A proline on a helix of our target, a class I SAM-dependent methyltransferase, is where an arginine, a tryptophan and an isoleucine from our nanobody meet. Every structure here is predicted, and every verdict on binding is computed from those structures rather than measured.

Here is the target: MFSAFRKYLLIPRLIRLSSAAPKDPRTAWDRFWGDIRSTGATGDVLWDSGSDHELNGYLPQMAQLDPSLPVVDVGCGNGSFTRLLAKHFPHALGLDYSANAVERARQESAGTTTASYAVCDMTAPDAAQTVATALEAAGWTGDANIFIRGVLHVLDRSGRAALAANLLPVVGTRGGVFLTETNFPGTPVDYVSHLGATRSSIPAPLEWAIRGLPMPGRFGAAQRAKAFAAADWNLIVEGSASIETRPLSNPSTPDLIPGYFALLRARQR

And here is the starting nanobody: QVQLVETGGGLVQPGGSLRLSCTASGFTGPIRWMTWYRQAPGKQRELVAVIIVRASYTNYTDSVRGRFTISRDNTKNMVYLQMNSLKPEDTAVYYCNVNGNSSWGQGTQVTVSS

Numbering runs sequentially along each chain, without an antibody scheme, making that proline Pro169. The binder reaches it with Arg32 and Trp33 in CDR1 and Ile52 in CDR2, while its Leu47, Val50 and Asn59 gather around target Pro125. Each variant is built on, and compared with, the best design so far, which I call the incumbent.

We begin with Val53Thr in CDR2, and when it is modeled, the complex is essentially unaffected. Neither valine nor its polar look-alike keeps in touch with the target. The starting design remains the incumbent.

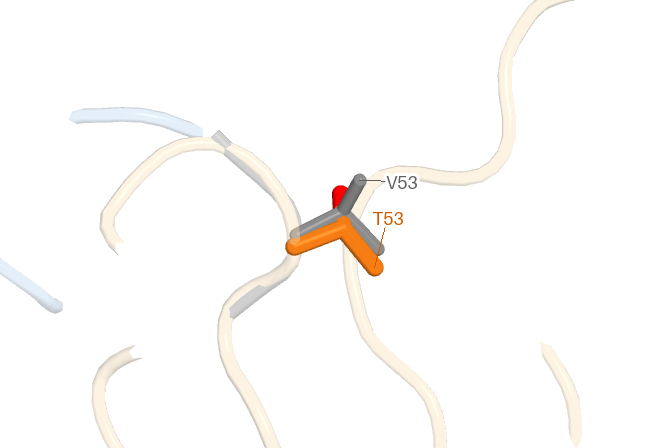
Val53Thr has its old side chain in gray and its new one in orange, with no target residue, blue in other close-ups, near enough to draw. The close-ups each come from a single predicted structure, whose polar contacts are dashed; the text follows the consensus of the predictions, so the two can differ.

Under Gly100Ala, in CDR3, predicted binding is far better. Glycine grazes target Gln129, and alanine brushes Ala132 as well. So little extra contact hardly explains the gain, though alanine may also restrict a flexible loop. This becomes the incumbent.

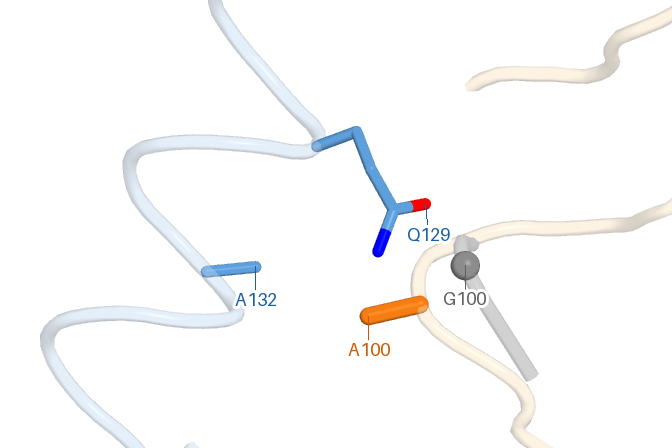
Gly100Ala appears beside target Gln129 and Ala132.

In this binder, Trp33Gln sharply reduces predicted binding. The tryptophan lies against target Ala128, Gln129, Ala132 and Pro169, whereas with glutamine the binder cannot be placed reliably. A slim polar side chain probably cannot cover this largely nonpolar patch. We keep tryptophan.

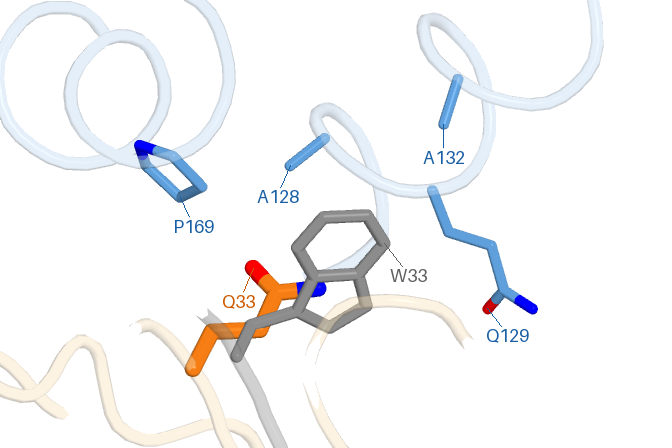
Trp33Gln is shown with target Ala128, Gln129, Ala132 and Pro169.

When Arg32Asn is modeled, the complex is strongly destabilized. Arginine forms a salt bridge with target Asp143, rests against Pro169 and hydrogen-bonds to that proline's backbone. With asparagine, the binder docks differently and the residue meets target His194. Lost reach and charge are plausible causes, and the incumbent stands.

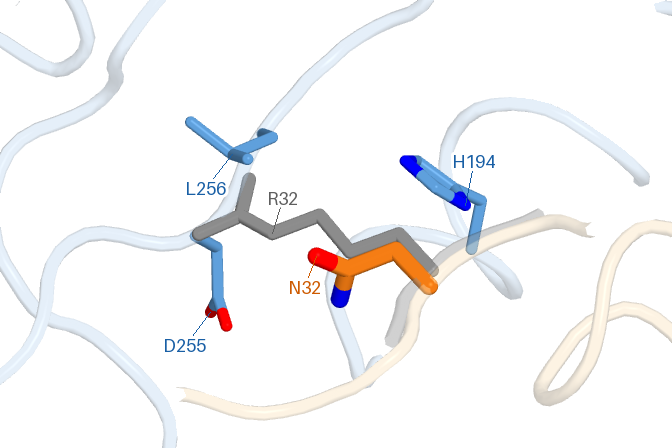
Arg32Asn is shown near target His194, Asp255 and Leu256, with the old binder superimposed on the new pose.

Under Val53Thr, now alongside Ala100, predicted binding is far worse. Again neither side chain makes lasting contact with the target, so the contacts offer no explanation. We drop it, noting that a replacement can be neutral in one background and costly in another.

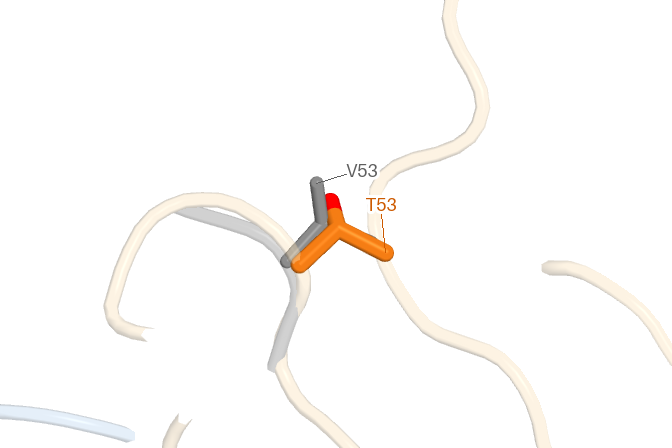
Val53Thr appears with no target residue close enough to draw.

Asn59Phe, in CDR2, greatly reduces expected binding. Asparagine sits against target Pro125, and phenylalanine leaves the docking uncertain. The ring may be too bulky for that spot, and we leave it behind.

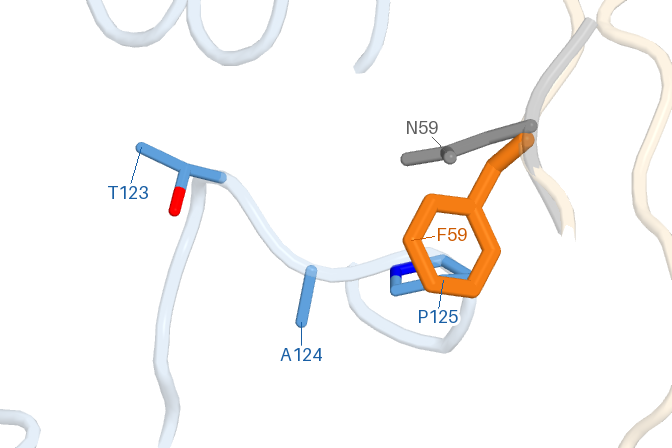
Asn59Phe is overlaid on the earlier pose, beside target Thr123, Ala124 and Pro125.

When Trp33Glu is modeled, the complex is severely destabilized. In place of the ring's contacts with target Ala128, Gln129, Ala132 and Pro169, we get no trustworthy arrangement. Since neutral glutamine also fares badly, losing the ring probably matters more than adding a charge. Tryptophan stays.

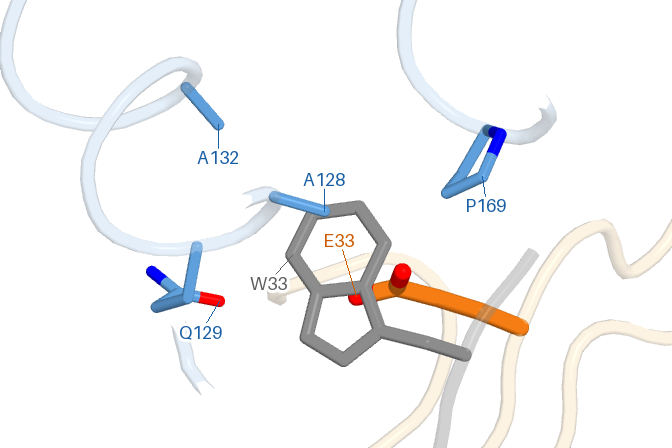
Trp33Glu is shown with target Ala128, Gln129, Ala132 and Pro169.

Under Val50Trp, in CDR2, computed binding is worse. Valine nestles against target Pro125, but with tryptophan the binder shifts and the ring meets target Pro185. The original space may be too small for it, so we keep valine.

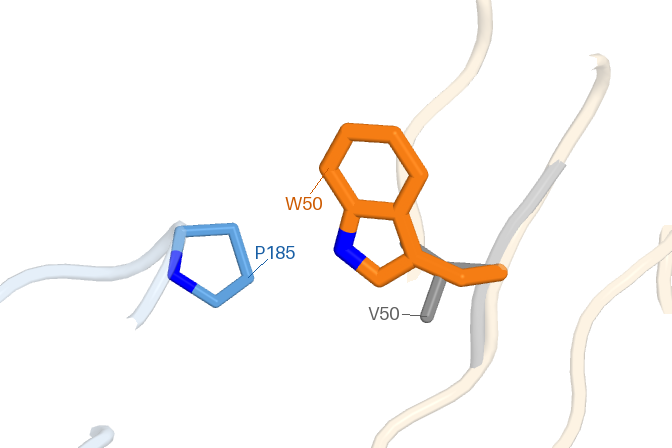
Val50Trp appears by target Pro185, with the old binder superimposed on the new pose.

Together, Val50Asn and Arg54Gly, both in CDR2, greatly reduce predicted binding. In the incumbent, Val50 touches target Pro125, while Arg54 hydrogen-bonds to the target backbone at Gly172 and Arg267. It also lies against target Arg269, despite their like charges, and hydrogen-bonds to it through its own backbone. The variant has no dependable placement, and we cannot divide the blame. Neither replacement is kept.

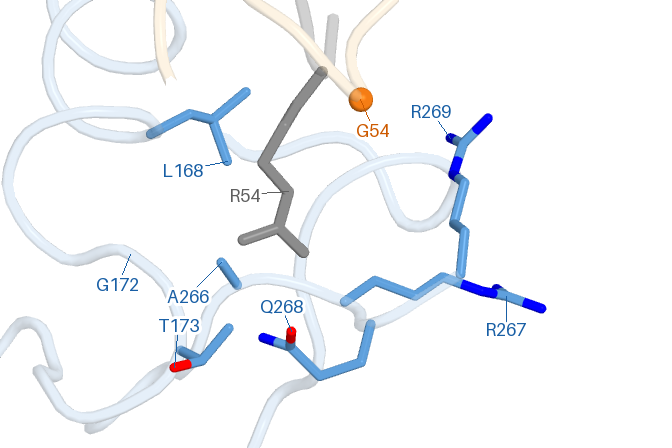
Arg54Gly is shown with target residues including Leu168, Gly172, Arg267 and Arg269.

When Val50Ile is modeled, the complex is destabilized. The binder sits differently, trading valine's contact with target Pro125 for a glancing touch on Pro185. Even one extra carbon seems hard to accommodate, and the incumbent holds.

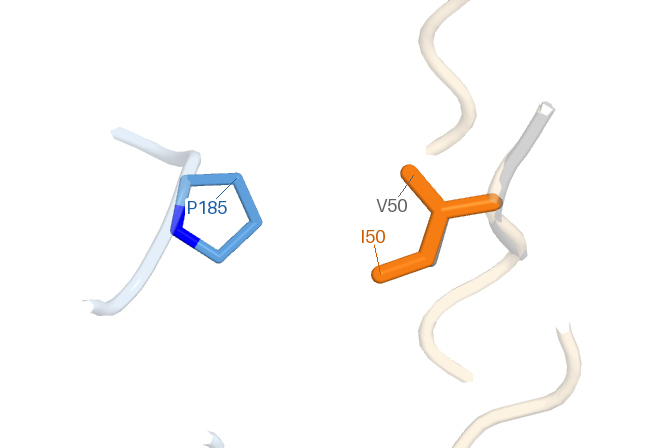
Val50Ile appears by target Pro185, with the old binder superimposed on the new pose.

Under Arg32Lys with Asn59Asp, predicted binding is better. Lysine preserves arginine's salt bridge to target Asp143, along with the packing and backbone hydrogen bond at Pro169, as suits another long, positive side chain. Aspartate, much like asparagine in shape, still rests against target Pro125. These unchanged contacts do not explain the gain, and neither replacement can take the credit alone. Both enter the incumbent.

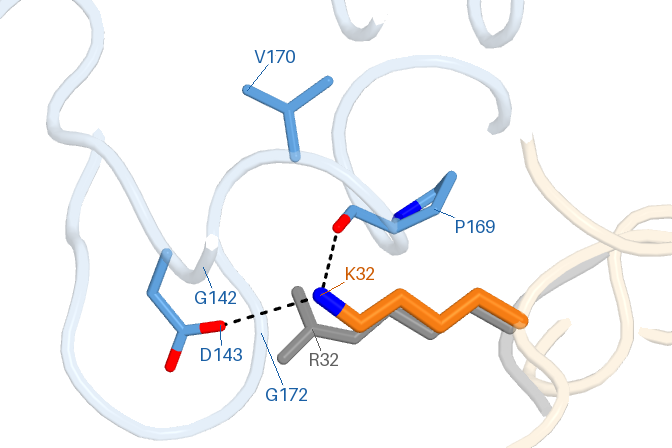
Arg32Lys is shown with target Gly142, Asp143, Pro169, Val170 and Gly172.

In this binder, Ser102Lys in CDR3 boosts predicted binding. Serine has no regular partner on the target, whereas lysine reaches Glu136 and forms a salt bridge. That added charge pair is the likely reason, and Lys102 joins the incumbent.

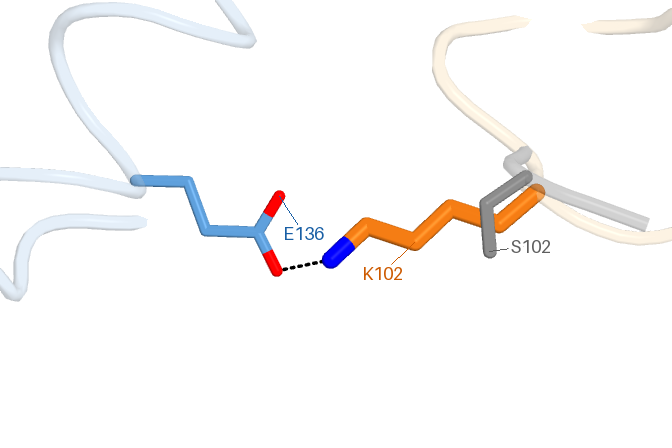
Ser102Lys appears beside target Glu136.

When Val50Thr is modeled, the complex is destabilized. Valine's nonpolar contact with target Pro125 gives way to a hydrogen bond to that residue's backbone. The side chains are similar in size, so perhaps the bond fails to repay the cost of taking a hydroxyl out of water. Valine stays.

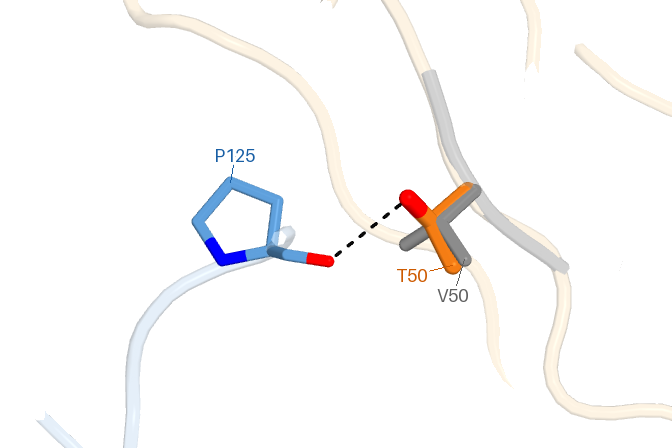
Val50Thr appears beside target Pro125.

Under Ile52Pro, expected binding is far worse. Isoleucine leans on target Pro169, and with proline no convincing complex emerges. Proline may both lose that packing and distort CDR2, so the incumbent is unchanged.

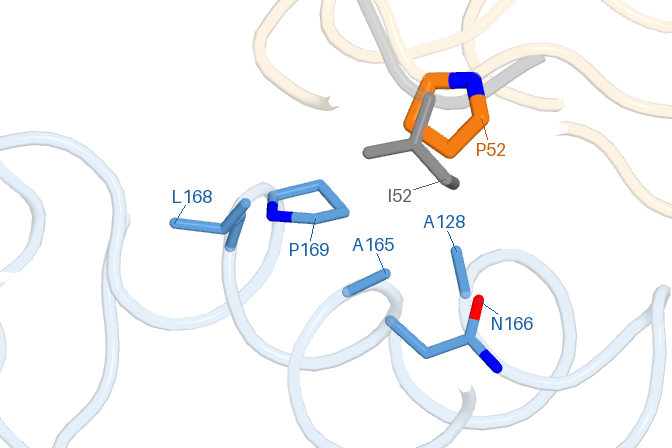
Ile52Pro is overlaid on the earlier pose, among target Ala128, Ala165, Asn166, Leu168 and Pro169.

Ile52Val sharply reduces predicted binding. Valine still contacts target Pro169, so the contacts alone do not account for so large a loss. Taken with the proline result, it suggests that a snug fit needs isoleucine's full length. We keep isoleucine.

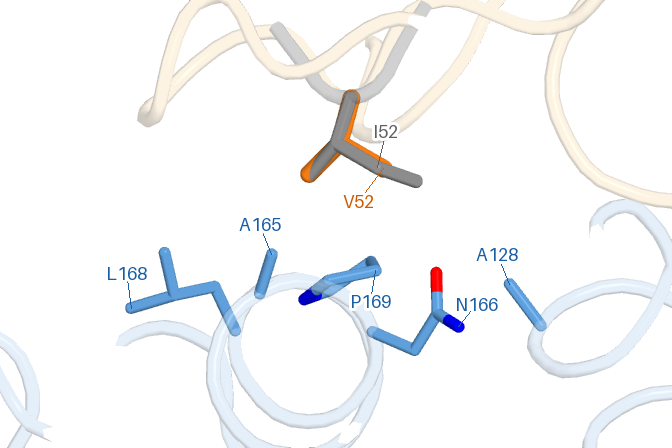
Ile52Val is shown among target Ala128, Ala165, Asn166, Leu168 and Pro169.

The best design overall therefore carries Arg32Lys, Asn59Asp, Gly100Ala and Ser102Lys. Its interface is modeled with confidence, and its predicted binding is far better than that of the starting nanobody.

Here is its sequence: QVQLVETGGGLVQPGGSLRLSCTASGFTGPIKWMTWYRQAPGKQRELVAVIIVRASYTDYTDSVRGRFTISRDNTKNMVYLQMNSLKPEDTAVYYCNVNANKSWGQGTQVTVSS

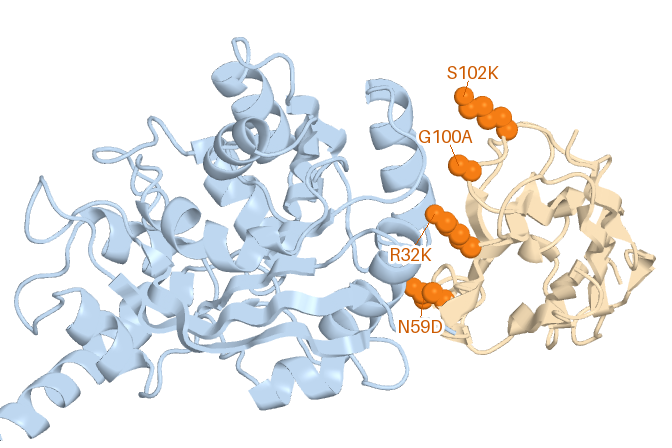
The whole final complex shows the target in pale blue, the binder in pale orange and the side chains that differ from the start as orange spheres.

So what does this target want? The predictions favor closely fitted nonpolar side chains on the binder: a broad tryptophan at 33 over target Ala128, Ala132 and Pro169, isoleucine at 52 against Pro169, and valine at 50 against Pro125. Around these, they favor long, positive side chains at binder positions 32 and 102, paired with target Asp143 and Glu136, as well as alanine over glycine at 100 and a compact polar residue at 59. In the final model, binder Leu47 also meets target Pro125 and Asp126, Tyr57 covers target Ala162 and Ala165, and Arg54 reaches target Leu168 and Arg267, although no variant isolates their contributions.

The predictions argue against glutamine or glutamate at 33, a short neutral residue at 32, larger or more polar residues at 50, valine or proline at 52, and a bulky ring at 59. They also disfavor threonine at 53 once Ala100 is present, even though that position has no steady contact with the target.